The starting design is a nanobody of 123 residues that sets all three of its binding loops, CDR1 to CDR3, against a bacterial DUF3797 domain-containing protein. Every structure and binding outcome here is a computed prediction, and none has been measured.

Target: MNAMDFLRISPLINDCPNCSNQFVGNGEGTLEVDENIVKRTCKCGFNFEYDVNNGVSKKKIKQVIDEALNNL

Starting nanobody: QVQLVESGGGVVQPGRSLRLSCAASGFTVRNGFMGWYRQAPGKQRELVASIFLYHNIKNYADSVKGRFTISRDNSKNTMYLQMNSLKPEDTAVYYCARVDLIDFDTDTLETYWGQGTQVTVSS

Predicted starting complex, target first:
Amino acid sequence: MNAMDFLRISPLINDCPNCSNQFVGNGEGTLEVDENIVKRTCKCGFNFEYDVNNGVSKKKIKQVIDEALNNL
Amino acid sequence: QVQLVESGGGVVQPGRSLRLSCAASGFTVRNGFMGWYRQAPGKQRELVASIFLYHNIKNYADSVKGRFTISRDNSKNTMYLQMNSLKPEDTAVYYCARVDLIDFDTDTLETYWGQGTQVTVSS
Repeated sequence: MNAMDFLRISPLINDCPNCSNQFVGNGEGTLEVDENIVKRTCKCGFNFEYDVNNGVSKKKIKQVIDEALNNL
Repeated sequence: QVQLVESGGGVVQPGRSLRLSCAASGFTVRNGFMGWYRQAPGKQRELVASIFLYHNIKNYADSVKGRFTISRDNSKNTMYLQMNSLKPEDTAVYYCARVDLIDFDTDTLETYWGQGTQVTVSS
């Protein structure tokens, strides 16, 4: 993934937006980053996926976060 | 003031190993990118390996995957590049870099470069 795109996304999802869990791995959740997709899961049930081909902006990222929070 | 100083370069035979170090000083940003770049004579600088610090997300160029390993020692504020099974095509000046997002709302990024360390792989 383009480093600049991930630098814009990561501050919003490094800590779980639902429960503030700051950890991944060891059953706490996952963070997967490939060429175009960021996936962040948490043990609390939060599940976020962002496709950078949709454009990388604070507004769009927050919309996807809000949708993920509503699915809980 | 972020300063980056590379060390560990040298001349080695093919198949051998080197470990590069990048000593960082100045303020540390928790959400940051660090990477190793290389530039061979007559070529553009290319990304070799990188790490996103918060969750330790590592990436490698295809040409070095499986041979090179990026790592960090937080107690020494130092990033490493372990380079195994070196090939003549790995010959280059190796640079460490740091990129910080200074302001999300203005999309302001700041990039810091080291001075580089020469790696030469020849028989």

Residues are numbered sequentially along each chain, without an antibody scheme. The binder's Phe33, Phe52 and Val99 cover a hydrophobic patch formed by target Ala3, Met4, Phe6 and Leu7. CDR2 also reaches target Asn14, Asp15, Leu31 and Val33, while two CDR3 aspartates pair with target Arg8 and Lys58. Each mutant carries two binder swaps and is compared with the running best, initially this design.

## Positions 30 and 52

Binder Arg30 has no steady partner, while Phe52 rests on target Ala3, Phe6 and Leu7. Might p.Arg30Tyr + p.Phe52Arg make a weaker binder in the model?

Yes, a far weaker one is predicted, and no reliable pose emerges. Burying a charge in a hydrophobic patch is a plausible cause, though Tyr30 may contribute.

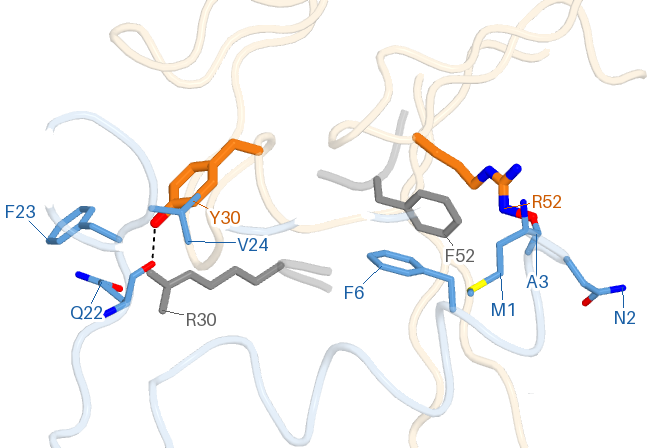
The p.Arg30Tyr + p.Phe52Arg swaps with target Ala3, Phe6 and Phe23; old side chains are gray, new ones orange and target residues blue. In every panel, a dashed line is a polar contact in that particular model; a bond that most other predictions lack is treated as absent in the text.

## Positions 104 and 109

Binder Phe104 lies against target Arg8, Leu12 and Lys58, and Leu109 against target Met4. Would p.Phe104Tyr + p.Leu109Ile hurt the modelled grip?

No, it is predicted to improve it, and this mutant becomes the running best. Tyr104 keeps the ring's contacts, adds target Pro11 and hydrogen-bonds to the backbone of target Arg8. Ile109 touches target Met4 and Arg8. Both swaps seem to extend an existing fit, so neither earns sole credit.

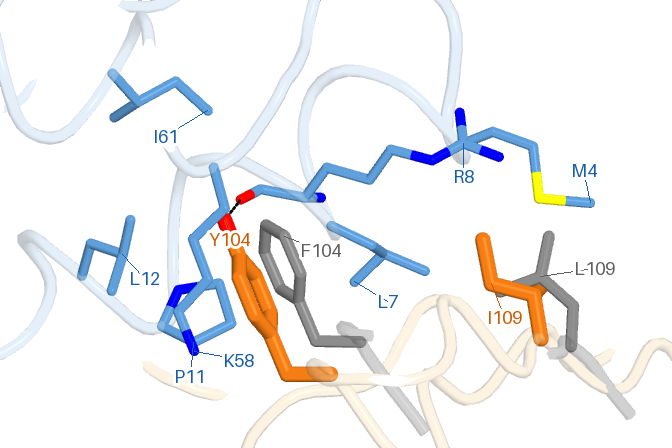
The p.Phe104Tyr + p.Leu109Ile swaps with target Met4, Arg8, Pro11, Leu12 and Lys58.

## Positions 54 and 57

Binder Tyr54 touches target Asn14 and hydrogen-bonds to target Asp15; Ile57 meets target Leu31. Is predicted binding worse or better with p.Tyr54Arg + p.Ile57Val?

Far worse, by computation. Yet Arg54 keeps target Asn14 and forms a salt bridge with target Asp15, Val57 touches target Leu31 and Val33, and Leu101 gains target Leu7. These contacts do not explain the drop.

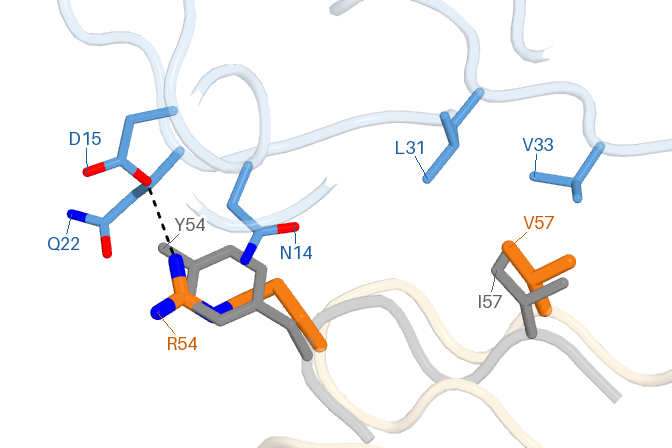
The p.Tyr54Arg + p.Ile57Val swaps with target Asn14, Asp15, Leu31 and Val33.

## Positions 54 and 107

Binder Tyr54 still meets target Asn14 and Asp15, while Asp107 lies against target Arg8 in a salt bridge. Should p.Tyr54Arg + p.Asp107Ser be avoided?

Yes, predicted binding drops sharply, and the binder's placement becomes uncertain. Serine cannot replace aspartate's charge, which may matter, but its effect cannot be separated from that of Arg54.

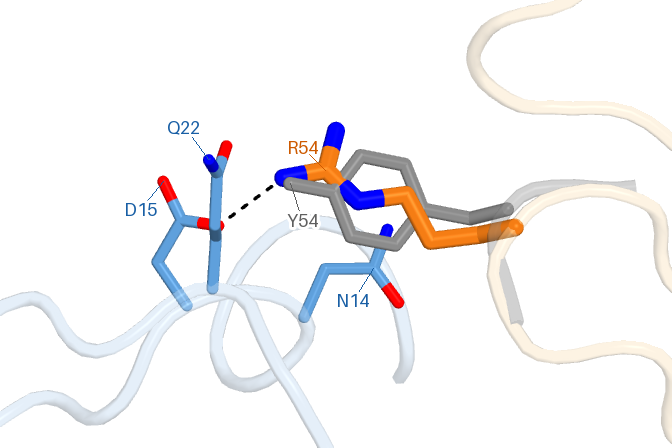
The p.Tyr54Arg swap with target Asn14, Asp15 and Gln22.

## Positions 57 and 99

Binder Ile57 touches target Leu31, and Val99 touches target Leu7. Does p.Ile57Trp + p.Val99Tyr represent an improvement?

No, a predicted regression. Trp57 shifts to target Phe6 and Val33, and Tyr99 to target Met4. Binder Leu101 and Ile109 pick up target Leu7, but Tyr104 loses target Pro11. The bulky rings may disturb how the loops sit.

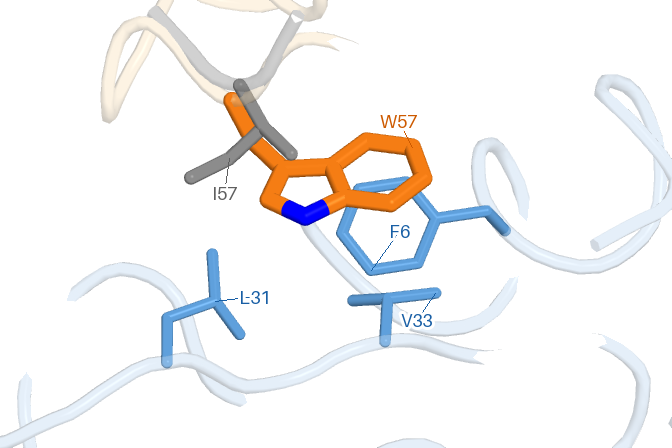
The p.Ile57Trp swap with target Phe6, Leu31 and Val33.

## Positions 33 and 101

Binder Phe33 rests on target Ala3, and Leu101 only grazes target Leu7 and Pro11. Suppose someone swaps in p.Phe33Glu + p.Leu101Ile. Would that be an upgrade?

No, a large predicted downgrade. Ile101 settles on target Leu7, but Glu33 hardly reaches target Ala3 and Leu7, and Tyr104 loses target Leu12. A carboxylate is probably poor cover for this nonpolar surface.

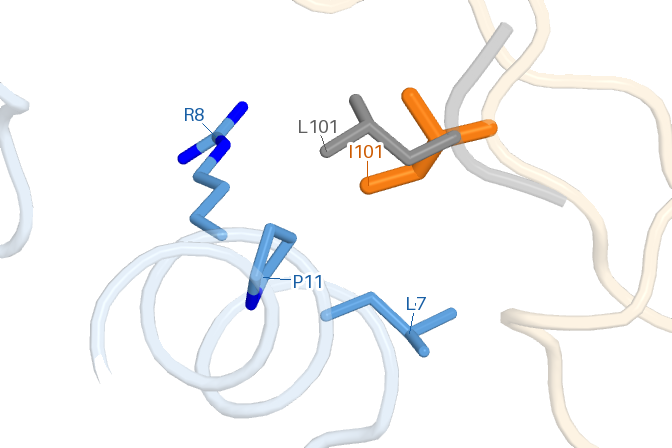
The p.Leu101Ile swap with target Leu7, Arg8 and Pro11.

## Positions 52 and 57

Binder Phe52 spans target Ala3, Phe6 and Leu7, while Ile57 meets target Leu31. Might p.Phe52Thr + p.Ile57Val make a weaker binder in the model?

Not weaker; it is predicted to be stronger, in fact, and becomes the running best. Thr52 keeps only target Phe6, while Val57 reaches target Phe6, Leu31 and Val33. Binder Phe33 gains target Met4, and Asn59 hydrogen-bonds to the backbone of target Met1. Binder Asp107 takes over from Asp105 in pairing with target Lys58, and some packing on target Leu7 and Arg8 goes.

Smaller side chains may let CDR2 settle closer. Val57 also appears in an earlier losing mutant, so its value may depend on its company.

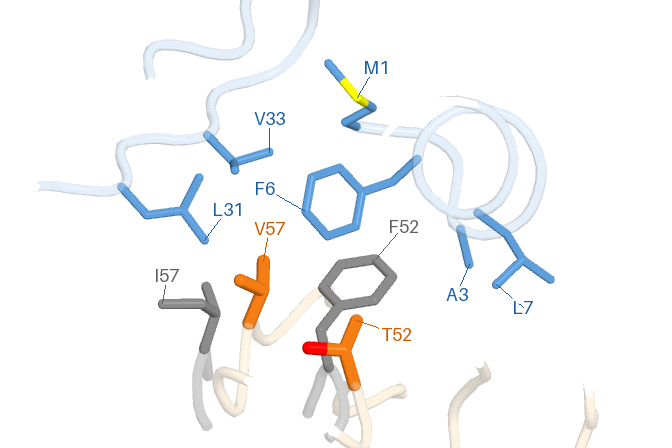
The p.Phe52Thr + p.Ile57Val swaps with target Met1, Phe6, Leu31 and Val33.

## Positions 54 and 56

Binder Tyr54 touches target Asn14 and hydrogen-bonds to target Asp15; Asn56 has no lasting contact. Would p.Tyr54Arg + p.Asn56Asp hurt the modelled grip?

No, it is expected to improve it, and this mutant is the new running best. Arg54 forms a salt bridge with target Asp15 and hydrogen-bonds to the backbones of target Asn14 and Gln22. Asp56 still lacks a partner. Binder His55 gains target Phe23, Ile109 gains target Leu7 and Asp105 pairs again with target Lys58, although other hydrogen bonds to target Asn14 and Lys58 disappear.

Arg54 has accompanied two steep predicted losses, so its charge alone is no explanation. Perhaps Thr52 or Asp56 helps it reach the target's backbone.

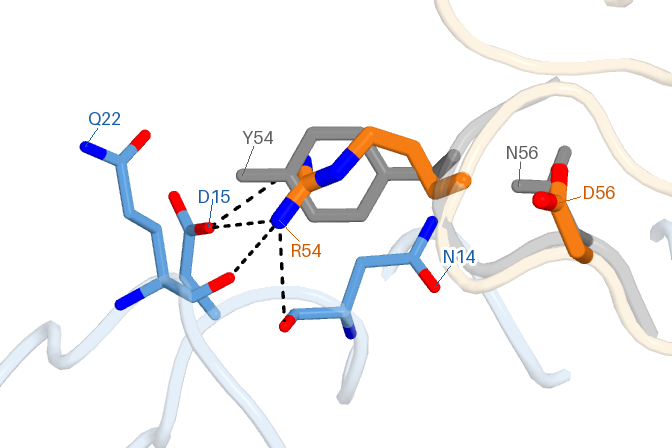
The p.Tyr54Arg + p.Asn56Asp swaps with target Asn14, Asp15 and Gln22.

## Positions 33 and 55

Binder Phe33 covers target Ala3 and Met4. His55 hydrogen-bonds to the backbone of target Asn14 and nestles among target Phe23, Val24 and Leu31. Is predicted binding worse or better with p.Phe33Val + p.His55Gln?

Far worse in the model, with no dependable pose. Both swaps remove a flat ring, and the replacements may fill those spaces poorly.

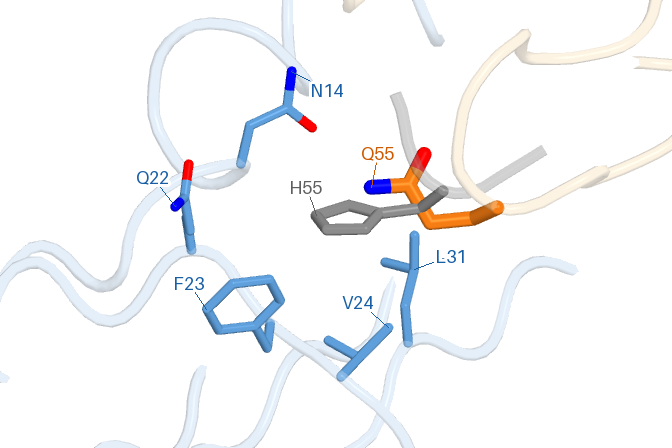
The p.His55Gln swap with target Asn14, Phe23, Val24 and Leu31.

## Positions 50 and 104

Binder Ser50 skims target Ala3. Tyr104 lies against target Arg8, Leu12 and Lys58 and makes its backbone hydrogen bond. Should p.Ser50Thr + p.Tyr104Asp be avoided?

Yes, predicted binding drops. Thr50 sits against target Ala3, while Asp104 touches target Pro11 and pairs with target Lys58. However, Asp105 loses that same salt bridge, so the new charge probably offers little in exchange for the ring.

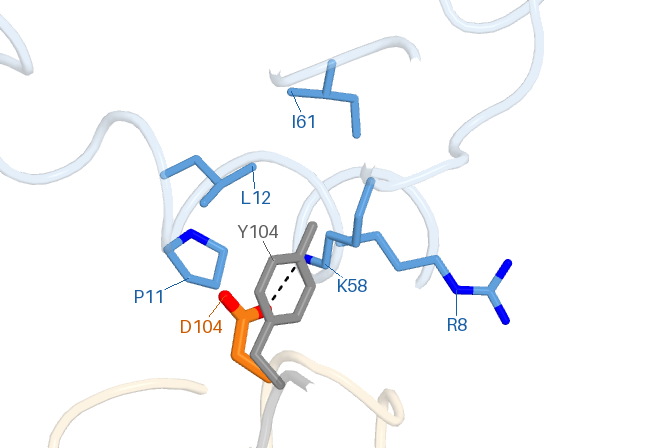
The p.Tyr104Asp swap with target Arg8, Pro11, Leu12 and Lys58.

## Positions 31 and 52

Binder Asn31 touches target Pro11, and Thr52 touches target Phe6. Does p.Asn31Asp + p.Thr52Val represent an improvement?

No, a large predicted regression, leaving no trustworthy pose. Both swaps roughly preserve shape, which points to chemistry: perhaps the added charge near the proline, the lost hydroxyl, or both.

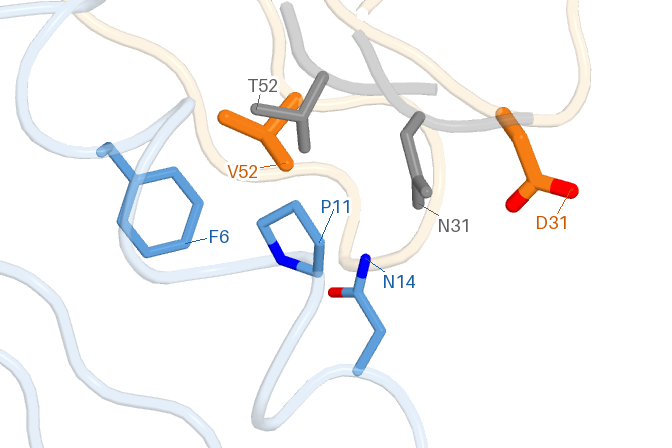
The p.Asn31Asp + p.Thr52Val swaps laid onto the earlier design's pose, with target Phe6, Pro11 and Asn14.

## Positions 31 and 109

Binder Asn31 rests on target Pro11, and Ile109 on target Leu7. Suppose someone swaps in p.Asn31Gly + p.Ile109Val. Would that be an upgrade?

No, a predicted downgrade. Gly31 makes no steady contact, and Val109 only brushes target Met4 and Leu7. CDR3 rearranges its bonds to target Lys58, apparently without making up for the lost packing.

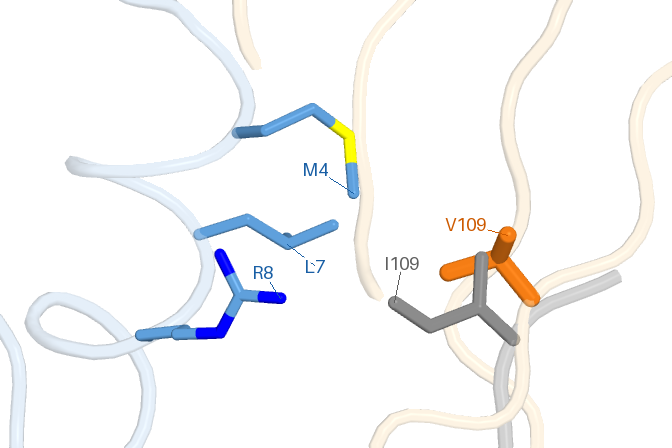
The p.Ile109Val swap with target Met4, Leu7 and Arg8.

## Positions 32 and 54

Binder Gly32 just reaches target Leu7, while Arg54 bonds with target Asn14, Asp15 and Gln22. Might p.Gly32Leu + p.Arg54Leu make a weaker binder in the model?

Yes, a far weaker one is predicted, and its placement is unresolved. Leucine cannot make the side-chain hydrogen bonds that tyrosine or arginine offers at 54, and it may crowd the loop at 32.

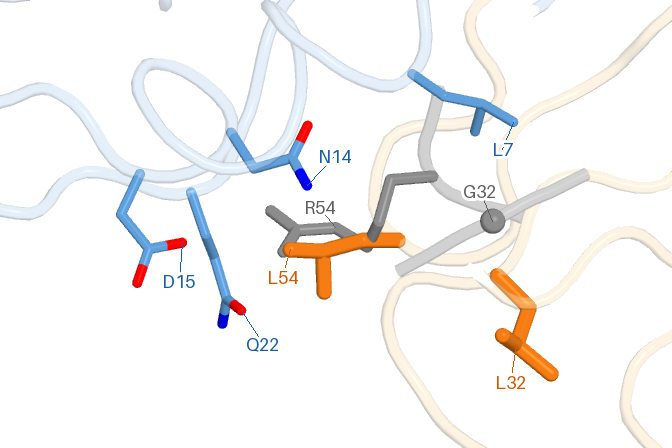
The p.Gly32Leu + p.Arg54Leu swaps with target Leu7, Asn14, Asp15 and Gln22.

## Positions 32 and 105

Binder Gly32 grazes target Leu7, and Asp105 forms a salt bridge with target Lys58. Would p.Gly32Val + p.Asp105Phe hurt the modelled grip?

Yes, it is expected to weaken binding greatly, and no convincing complex emerges. Phenylalanine cannot keep the charge pair. A second loss involving Gly32 also suggests little room there, though neither mutant isolates that swap.

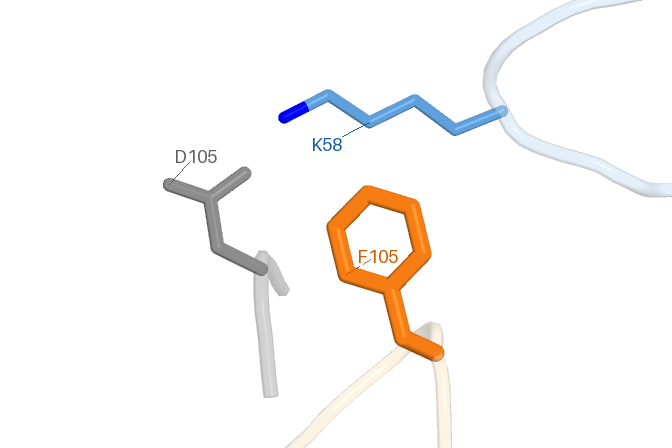
The p.Asp105Phe swap laid onto the earlier design's pose, with target Lys58.

## Positions 50 and 107

Binder Ser50 lightly touches target Ala3, and Asp107 pairs with target Arg8. Is predicted binding worse or better with p.Ser50Gly + p.Asp107Glu?

Far worse, as computed. Glu107 keeps the salt bridge and lies along target Arg8, while Gly50 has no steady contact. Elsewhere, binder Phe33, Val57 and Asn59 lose target Met4, Phe6 and Met1, respectively. A longer acid or a looser backbone may shift the binder's seating.

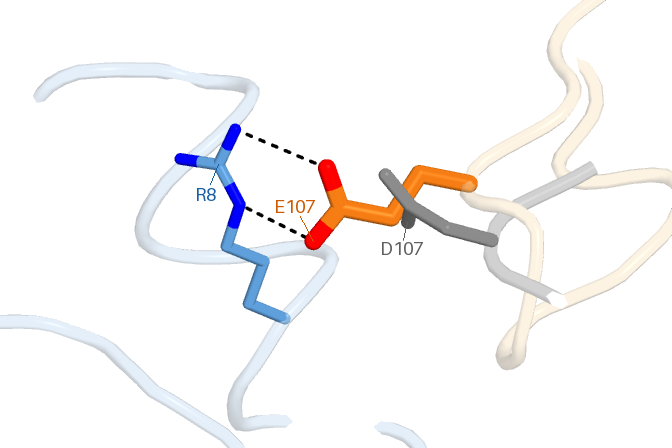
The p.Asp107Glu swap with target Arg8.

## Positions 33 and 59

Binder Phe33 covers target Ala3 and Met4, and Asn59 hydrogen-bonds to the backbone of target Met1. Should p.Phe33Gly + p.Asn59Ile be avoided?

Yes, predicted binding drops. Gly33 scarcely reaches target Leu7, and Ile59 only skims target Met1, Ala3 and Phe6. Other packing on target Leu7 and Pro11 also goes. Losing both the ring and the hydrogen bond probably loosens the fit.

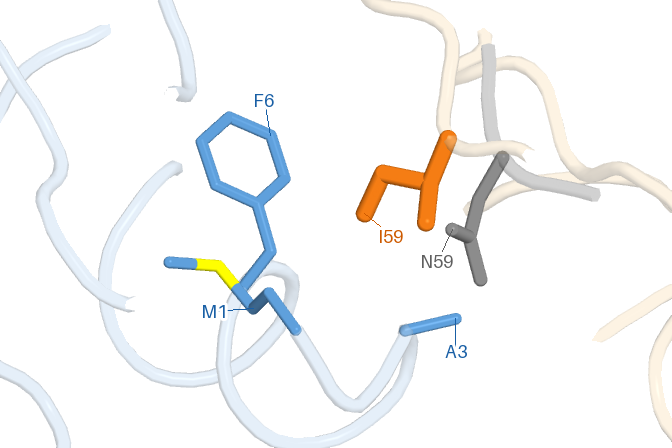
The p.Asn59Ile swap with target Met1, Ala3 and Phe6.

## What the predictions favor

The overall best carries p.Phe52Thr + p.Tyr54Arg + p.Asn56Asp + p.Ile57Val + p.Phe104Tyr + p.Leu109Ile. It is predicted to bind far better than the start, with a confidently modelled interface.

Final nanobody: QVQLVESGGGVVQPGRSLRLSCAASGFTVRNGFMGWYRQAPGKQRELVASITLRHDVKNYADSVKGRFTISRDNSKNTMYLQMNSLKPEDTAVYYCARVDLIDYDTDTIETYWGQGTQVTVSS

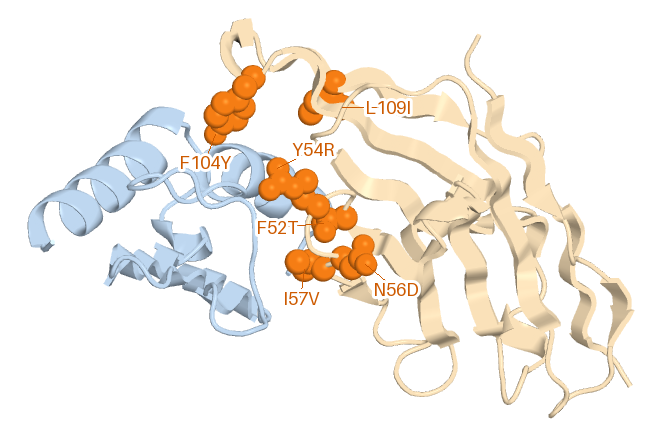
The whole final complex, with the target pale blue, the binder pale orange and side chains that differ from the start as orange spheres.

Because the swaps come in pairs, preferences at single positions remain inferences. Over the target's hydrophobic helix and neighboring strand, the predictions favor a ring at binder position 33, compact Thr52 and Val57, and aliphatic Val99, Leu101 and Ile109. Around these, they favor binder side chains that hydrogen-bond to the target's backbone: Arg54, His55, Asn59 and Tyr104. Arg54 also pairs with target Asp15, but features in a gain only alongside Thr52, Asp56 and Val57. Short acids at binder positions 105 and 107 suit target Lys58 and Arg8.

The predictions argue against charges at binder positions 31, 33 and 52, bulk at 32, 57 and 99, and removing the rings at 33, 55 and 104. Even similar replacements deserve caution, since a salt bridge can survive while the packing elsewhere comes apart.